Scientist: The target is a putative pterin-4-alpha-carbinolamine dehydratase: MLCSCMGLAKLSDEQIQTALQDLEGWSVVDGKLHKEFQFSDFNEAFGFMARASMHIEKMNHHPEWFNVYNKLVVDLMTHDASGITENDTNLAKILNSL

The starting design is a 92-residue minibinder: EKKKKKKKKDDDDDDDDDAEEEFIYVMRFLMRQIEQNLEYIGEDDVEKIARNVFKYLREYSDVDDRVFKHFARQFTEYIKARVREFKKKRKQ

Computed backbone of the complex, before any changes:
């Protein structure tokens, strides 16, 4: 790609596999970083999403995510790069630390 | 030497708008999650859910305290109304 999308480039498969070593519970599914989070109830899932949302807004990098009751499914990719970038792996690390 | 944290023009009128915009976006997202999960929220749970969430949002939000408290109150009343309405319809 000639486009250097805002200073972040699409990661190679090798770079992604290296990053995954430090991303517990994350895998690559359909070209995106994927993780399912499980909570004790909706209150805990909602609290997690609230904490995550402030970080996401400050990064200006938004996941594809879906919540029902105590489950949260998260998929990360960078549309401008048509793939996974360091923004995605950094956000995955943040989500694991919340 | 002086600490300079700002490189703003024209009296610092842009910082508050950015923080408020971020906060409003997050609030809209959270409202959508509430709407999608109304069946899992008991009327007795609403105040606890709201208090827990706004404790976290206060810690990470850059909005003015008055703006924060205003939206927290509006959000809490919104949830109460929506849960009550949802439970009423299911009793029919």

What does the site look like?

Colleague: The target offers a hydrophobic helical patch of Phe42, Phe46, Met49, Ala50 and Met54. Its Arg51, His55, Glu57 and Lys58 form a polar rim, and its Trp65, Asn67, Val68 and Tyr69 lie along a neighboring strand and loop. Binder helices 1 and 2 cover most of this. Every structure and outcome we discuss is computed, not measured at the bench.

Scientist: Each mutant builds on the incumbent, the best binder so far. What about p.Gln33Ala in helix 1 with p.Phe75Leu in helix 3?

Colleague: The calculation disfavors it. Ala33 keeps glutamine's contact with target Phe46 but loses target Met49, and Leu75 no longer reaches Phe46 steadily. Both swaps probably leave the patch less well covered.

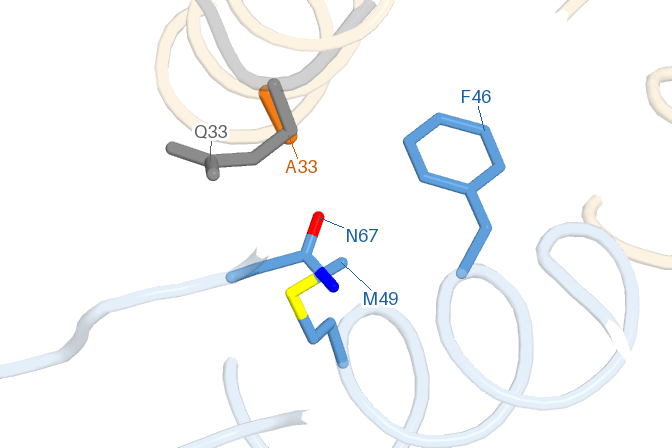
Binder p.Gln33Ala, old side chain gray and new orange, with target Phe46, Met49 and Asn67 in blue. In every panel, a dashed line is a polar contact in that particular model; the discussion ignores those that don't recur across predictions.

Scientist: And p.Gln33Lys and p.Tyr40Lys in helix 1, with p.Asp62Glu in a loop?

Colleague: Strongly disfavored, and the binder cannot be placed reliably. In the incumbent, Gln33 touches target Phe46 and Met49, Tyr40 covers target Val68 and Tyr69, and Asp62 pairs with target Lys58. Lysine may replace the aromatic ring poorly, but no swap can be singled out.

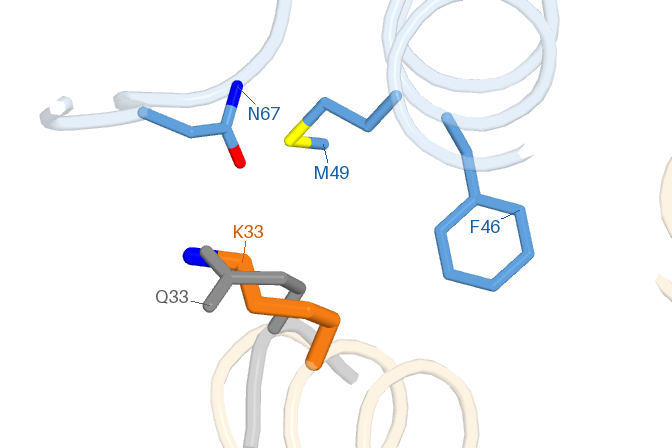
Binder p.Gln33Lys beside target Phe46, Met49 and Asn67.

Scientist: What about p.Val26Ala and p.Ile34Phe in helix 1, with p.Val53Ala in helix 2?

Colleague: This mutant is favored and becomes the incumbent. Ala26 keeps target Ser53 but gives up Met54 and Glu57, while Ala53 keeps target Phe46 but gives up Ala50. Phe34, like isoleucine, meets target Phe42 and Phe46. Binder Leu30 gains target Met49, and binder Tyr56 gains target Gly47, so the smaller side chains may let the helices settle closer.

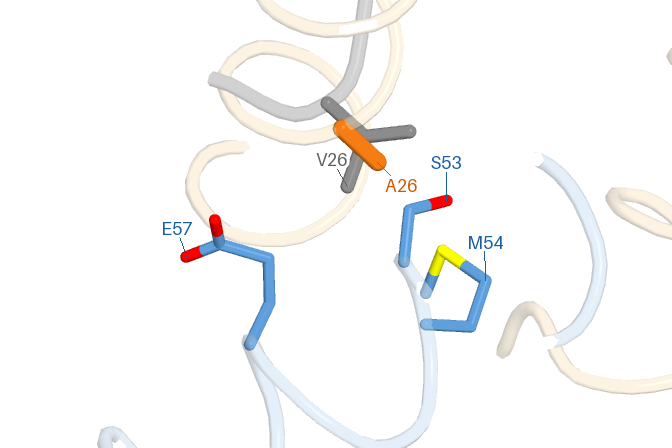
Binder p.Val26Ala with target Ser53, Met54 and Glu57.

Scientist: How do p.Ile41Met, in the loop after helix 1, and p.Leu57Met in helix 2 fare?

Colleague: They are disfavored by the calculation. Met41 still touches target Phe42, and Met57 adds target Ala50 to leucine's contact with Met54. The contacts don't explain the setback, though flexible methionines may cost more to hold still.

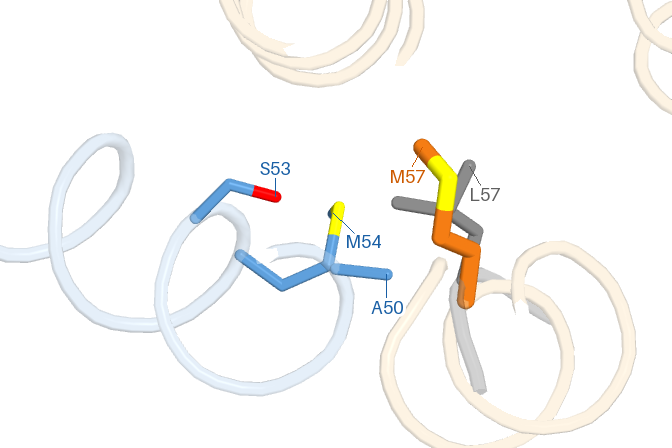
Binder p.Leu57Met with target Ala50, Ser53 and Met54.

Scientist: Suppose helix 1 takes p.Ala26Val and p.Leu30Ile.

Colleague: The calculation strongly disfavors that. Val26 regains target Met54 and Glu57, but binder positions 29 and 30 both lose target Met49, and binder Glu22 stops resting against target Lys58. Side chains that branch near the backbone may hinder the helix's seating.

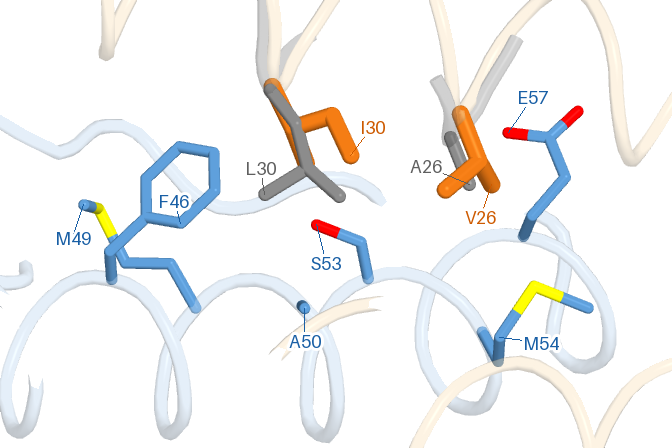
Binder p.Leu30Ile and p.Ala26Val with target Phe46, Met49, Ala50, Ser53, Met54 and Glu57.

Scientist: And p.Ala26Ile with p.Leu57Met?

Colleague: Disfavored. Ile26 reaches beyond target Ser53 to Met54 and Glu57, and Met57 adds target Ala50. Yet binder Phe29 loses target Met49, while binder Glu22 loses packing and Asp62 its salt bridge with target Lys58. Bulk at 26 again seems to buy local contact at its neighbors' expense.

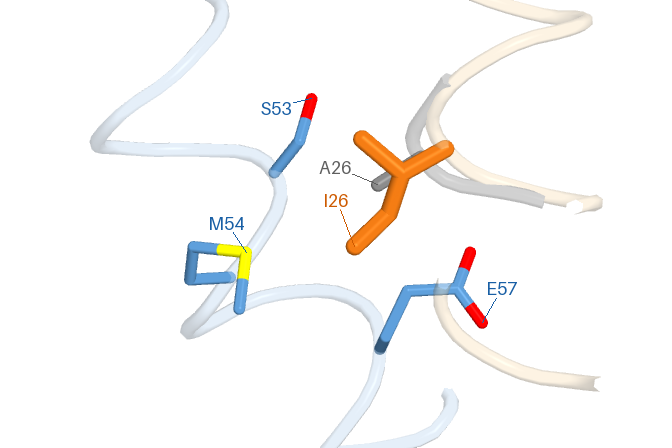
Binder p.Ala26Ile with target Ser53, Met54 and Glu57.

Scientist: What happens with p.Gln33Lys plus p.Tyr60Trp in helix 2?

Colleague: The calculation has no real preference, so the incumbent stays. Lys33 keeps target Met49 and adds Trp65, perhaps through its hydrocarbon stem. Trp60 retains target Met54 and His55 but loses a backbone hydrogen bond to Lys58. Lysine at 33 is thus tolerable in this setting.

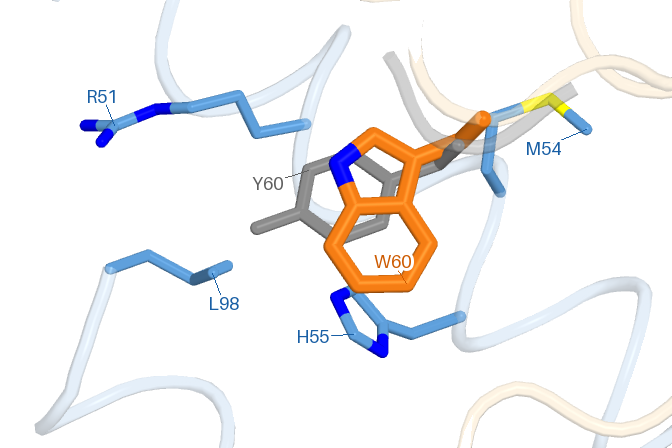
Binder p.Tyr60Trp with target Arg51, Met54, His55 and Leu98.

Scientist: How about p.Glu22Tyr in helix 1, with p.Ala26Leu and p.Ile41Phe?

Colleague: That mutant is heavily disfavored. Tyr22 keeps target Glu57 but loses Lys58, whose salt bridges to binder positions 22 and 62 disappear. Leu26 and Phe41 still reach only target Ser53 and Phe42, respectively. The added bulk apparently offers nothing to repay the lost charge pairing.

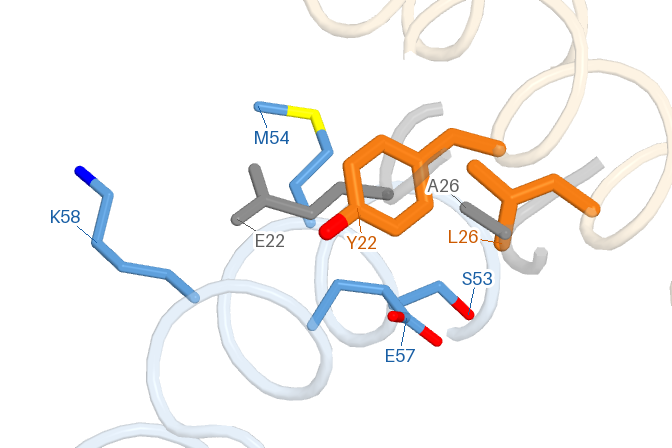
Binder p.Glu22Tyr and p.Ala26Leu with target Ser53, Met54, Glu57 and Lys58.

Scientist: And p.Gln33Ile with p.Tyr56Gln in helix 2?

Colleague: The calculation favors the pair, and both carry forward. Where Gln33 touches only target Met49, Ile33 also meets Phe42, Phe46 and Asn67, plausibly suiting this mostly nonpolar spot. Gln56 keeps tyrosine's contacts with target Gly47 and Arg51 and adds a hydrogen bond to that arginine. Either swap could account for the gain.

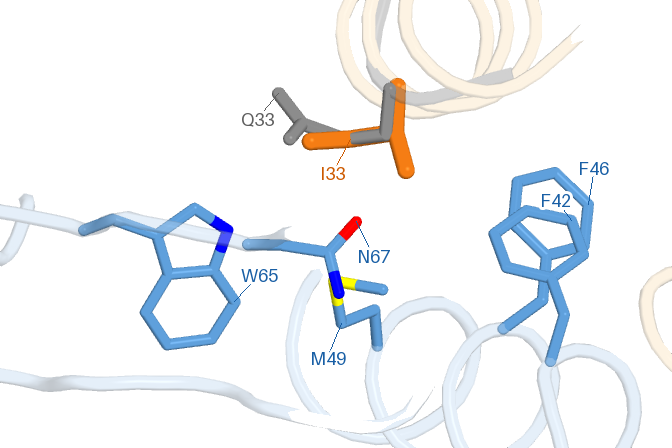
Binder p.Gln33Ile with target Phe42, Phe46, Met49, Trp65 and Asn67.

Scientist: What do p.Phe23Leu and p.Tyr25Arg in helix 1 do?

Colleague: They are favored and join the incumbent. Binder position 23 only grazes target Met54 either way. Arg25 lies against target Glu57 as tyrosine does, but also forms a salt bridge with it. That is a plausible source of the gain, though it isn't isolated.

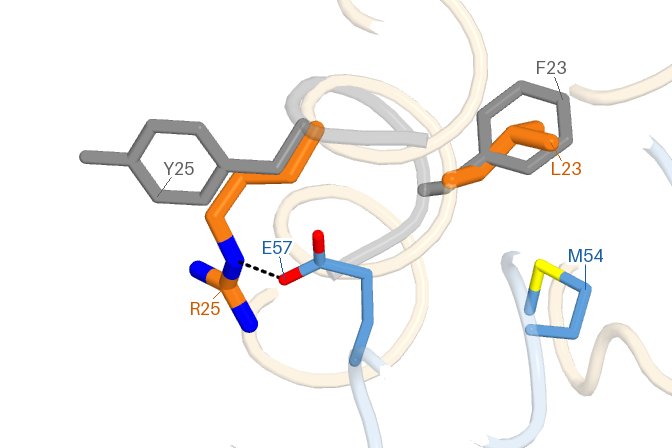
Binder p.Tyr25Arg and p.Phe23Leu with target Met54 and Glu57.

Scientist: Consider p.Leu57Phe with p.Phe75Met.

Colleague: The calculation disfavors it. Position 57 still meets target Ala50 and Met54, and position 75 target Phe46. However, binder Phe29 loses target Met49 and binder Phe34 loses target Phe42, suggesting that the new shapes disturb helix 1.

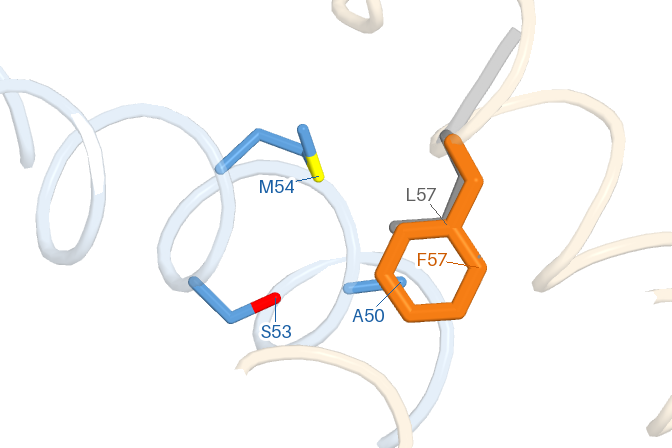
Binder p.Leu57Phe with target Ala50, Ser53 and Met54.

Scientist: And p.Asn37Trp in helix 1 with p.Leu57Ile?

Colleague: This one is disfavored. Trp37 spreads from target Phe42 onto Asn67, Val68 and Tyr69, keeping asparagine's hydrogen bond to Asn67 but not the one to Tyr69's backbone. Binder Tyr40 loses target Val68, and binder Asn52 its hydrogen bond to target Asn43's backbone. Ile57 keeps leucine's partners. Broader contact may not repay well-placed hydrogen bonds.

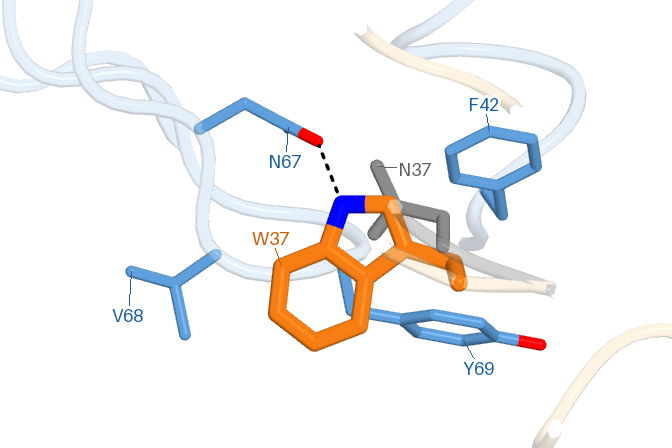
Binder p.Asn37Trp with target Phe42, Asn67, Val68 and Tyr69.

Scientist: What about p.Phe29Leu in helix 1 with p.Tyr60Asp?

Colleague: Neither favored nor disfavored, so neither is kept. Leu29 holds target Ser53 and Trp65 but loses Met49. Asp60 gains a hydrogen bond to target His55 and a backbone one to Lys58, but leaves target Arg51, which also loses its hydrogen bond with binder Gln56. Gains and losses may cancel.

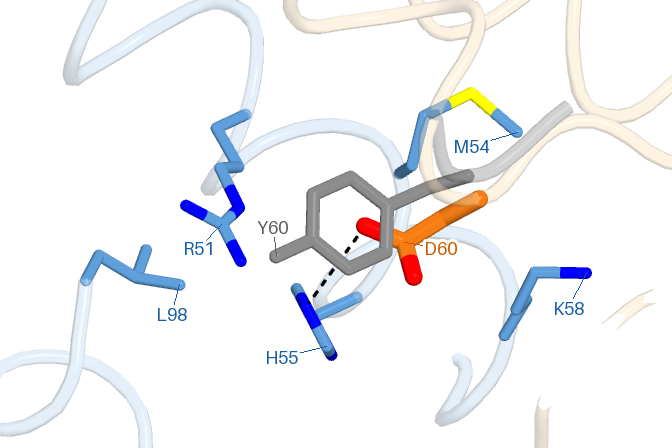
Binder p.Tyr60Asp with target Arg51, Met54, His55 and Lys58.

Scientist: And p.Tyr60Glu with p.His70Arg in helix 3?

Colleague: The calculation favors this mutant, making it the incumbent. Glu60 keeps tyrosine's contacts with target Arg51, Met54 and His55, makes the same hydrogen bonds as aspartate, and forms a salt bridge with Arg51, probably thanks to its longer reach. Arg70, like histidine, has no consistent target partner. The gain comes despite binder Glu22 and Asp62 losing their salt bridges to target Lys58, and binder Gln56 its hydrogen bond to Arg51.

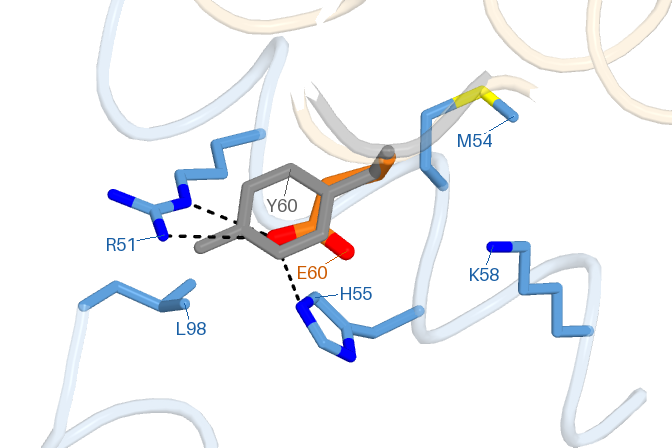
Binder p.Tyr60Glu with target Arg51, Met54, His55 and Lys58.

Scientist: How does p.Leu30Tyr with p.Ile41Gln do?

Colleague: It is strongly disfavored, with no trustworthy arrangement of the complex. The incumbent's Leu30 sits against target Phe46, Met49 and Ala50, and its Ile41 against target Phe42. Tyrosine may crowd the patch, and both swaps bring polar groups to nonpolar positions.

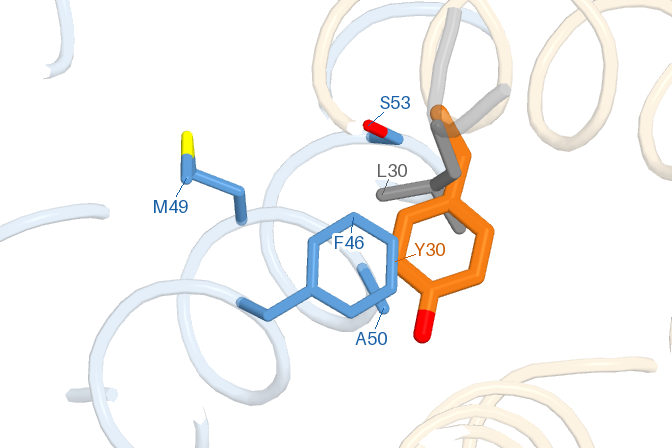
Binder p.Leu30Tyr with target Phe46, Met49, Ala50 and Ser53.

Scientist: What of p.Glu22Leu and p.Phe29Tyr, with p.Asn52Glu in helix 2?

Colleague: The calculation disfavors them by a wide margin. Tyr29 keeps target Trp65 but leaves Met49 and Ser53 for the target's Ile56, His62 and a hydrogen bond to Pro63's backbone. Its hydroxyl may draw the ring out of place. Glu52 touches target Asn43 without asparagine's hydrogen bond, while Leu22 keeps glutamate's partners. Binder Ile33 also trades target Phe42 for Trp65, and binder Ile49 loses target Asn43.

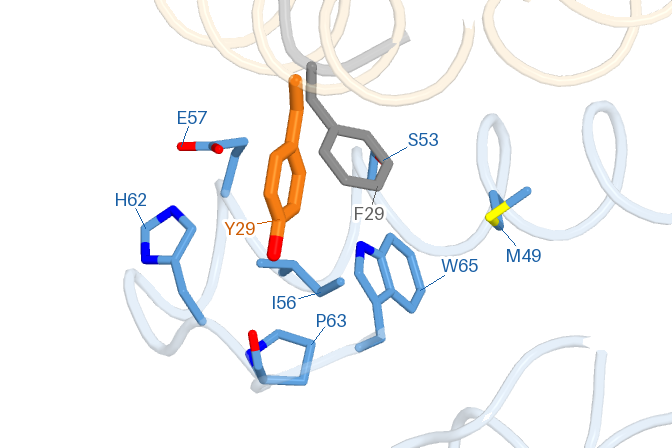
Binder p.Phe29Tyr with target Met49, Ser53, Ile56, His62, Pro63 and Trp65.

Scientist: And p.Asn37Glu with p.Ile41Tyr?

Colleague: Sharply disfavored. Both positions still touch target Phe42, but Glu37 lacks the hydrogen bonds to target Asn67 and Tyr69's backbone, and binder Tyr40 comes off target Val68 and Tyr69. Unlike an amide, a carboxylate cannot donate hydrogen bonds, which may unfasten this edge.

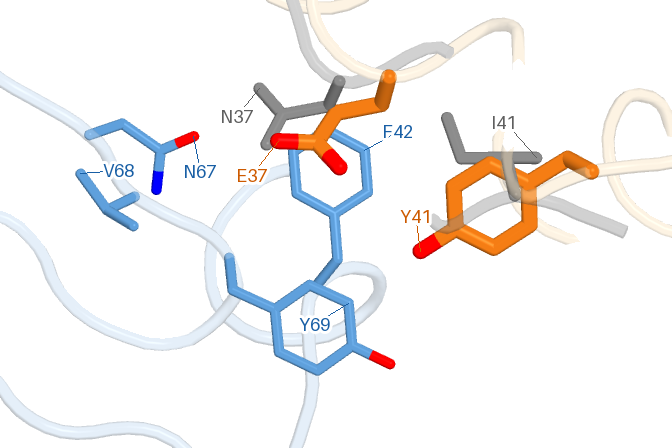
Binder p.Asn37Glu and p.Ile41Tyr with target Phe42, Asn67, Val68 and Tyr69.

Scientist: Suppose the swaps are p.Leu57Asp and p.Glu60Tyr.

Colleague: The calculation disfavors that mutant. Asp57 loses leucine's hold on target Ala50 and Met54, as expected of a short, charged group facing nonpolar surface. Tyr60 keeps only target Met54, and binder Gln56 leaves target Gly47 and Arg51. Binder Leu23 gains Met54 and binder Asp62 pairs with target Lys58 again, apparently without compensating.

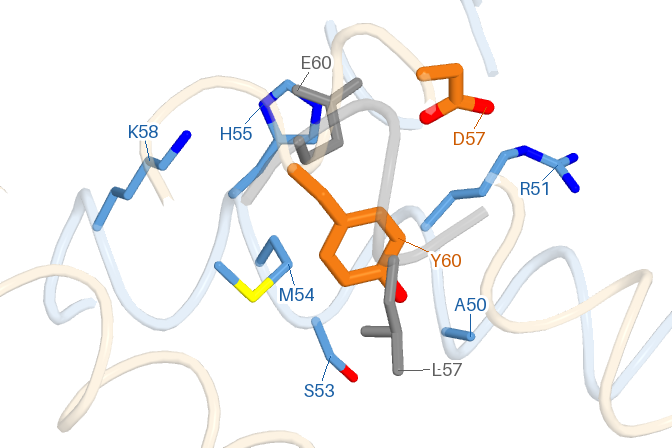
Binder p.Glu60Tyr and p.Leu57Asp with target Ala50, Arg51, Met54, His55 and Lys58.

Scientist: What about p.Leu23Lys, p.Phe34Asp and p.Leu57Ile?

Colleague: They are strongly disfavored, and the binder's placement becomes uncertain. In the incumbent, Leu23 skims target Met54, Leu57 meets target Ala50 and Met54, and Phe34 lies against target Phe42 and Phe46. Burying aspartate against those rings is the likeliest problem, though the swaps aren't separated.

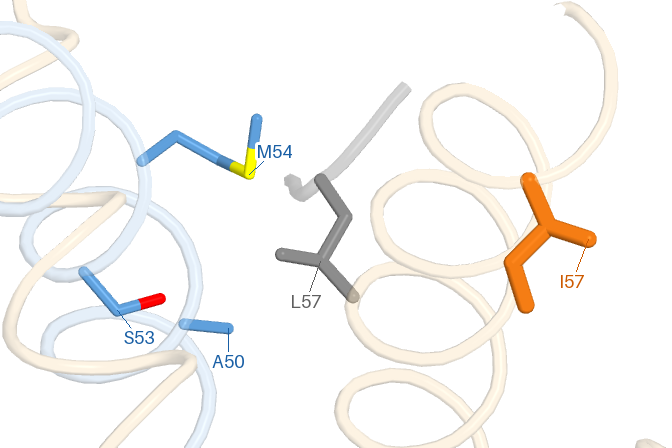
Binder p.Leu57Ile, overlaid on the incumbent's pose, with target Ala50, Ser53 and Met54.

Scientist: Which design is best overall?

Colleague: The one carrying p.Phe23Leu, p.Tyr25Arg, p.Val26Ala, p.Gln33Ile, p.Ile34Phe, p.Val53Ala, p.Tyr56Gln, p.Tyr60Glu and p.His70Arg. The calculation strongly favors it over the start and models its interface confidently.

Its sequence is: EKKKKKKKKDDDDDDDDDAEEELIRAMRFLMRIFEQNLEYIGEDDVEKIARNAFKQLREESDVDDRVFKRFARQFTEYIKARVREFKKKRKQ

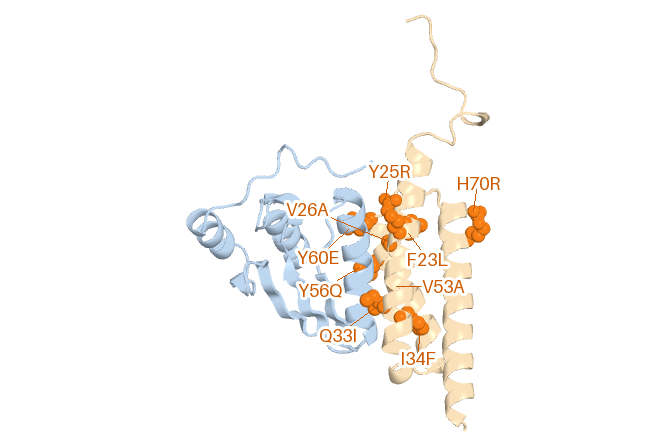
The whole final complex, target pale blue and binder pale orange, with side chains that differ from the start as orange spheres.

Scientist: So what does this target want from a binder?

Colleague: The predictions favor a fitted hydrophobic center. Binder Leu30, Ile33, Phe34, Ile41, Ile49 and Phe75 cover the patch around target Phe42 and Phe46. Binder Phe29 lies on target Met49 and Trp65, and binder Leu57 on target Ala50 and Met54. Alanines at binder positions 26 and 53 seem to allow a close approach.

At the rim, they favor matched polar groups: binder Arg25 for target Glu57, binder Gln56 and Glu60 around target Arg51, and binder Asn37 and Asn52 for hydrogen bonds to the target's backbone, with binder Tyr40 over target Val68 and Tyr69.

Because the swaps come in groups, each preference is an inference. Still, the predictions argue against extra bulk at binder position 26, tyrosine at 29 or 30, acidic side chains at 34 or 57, and replacing Asn37, even with a residue that touches more of the target.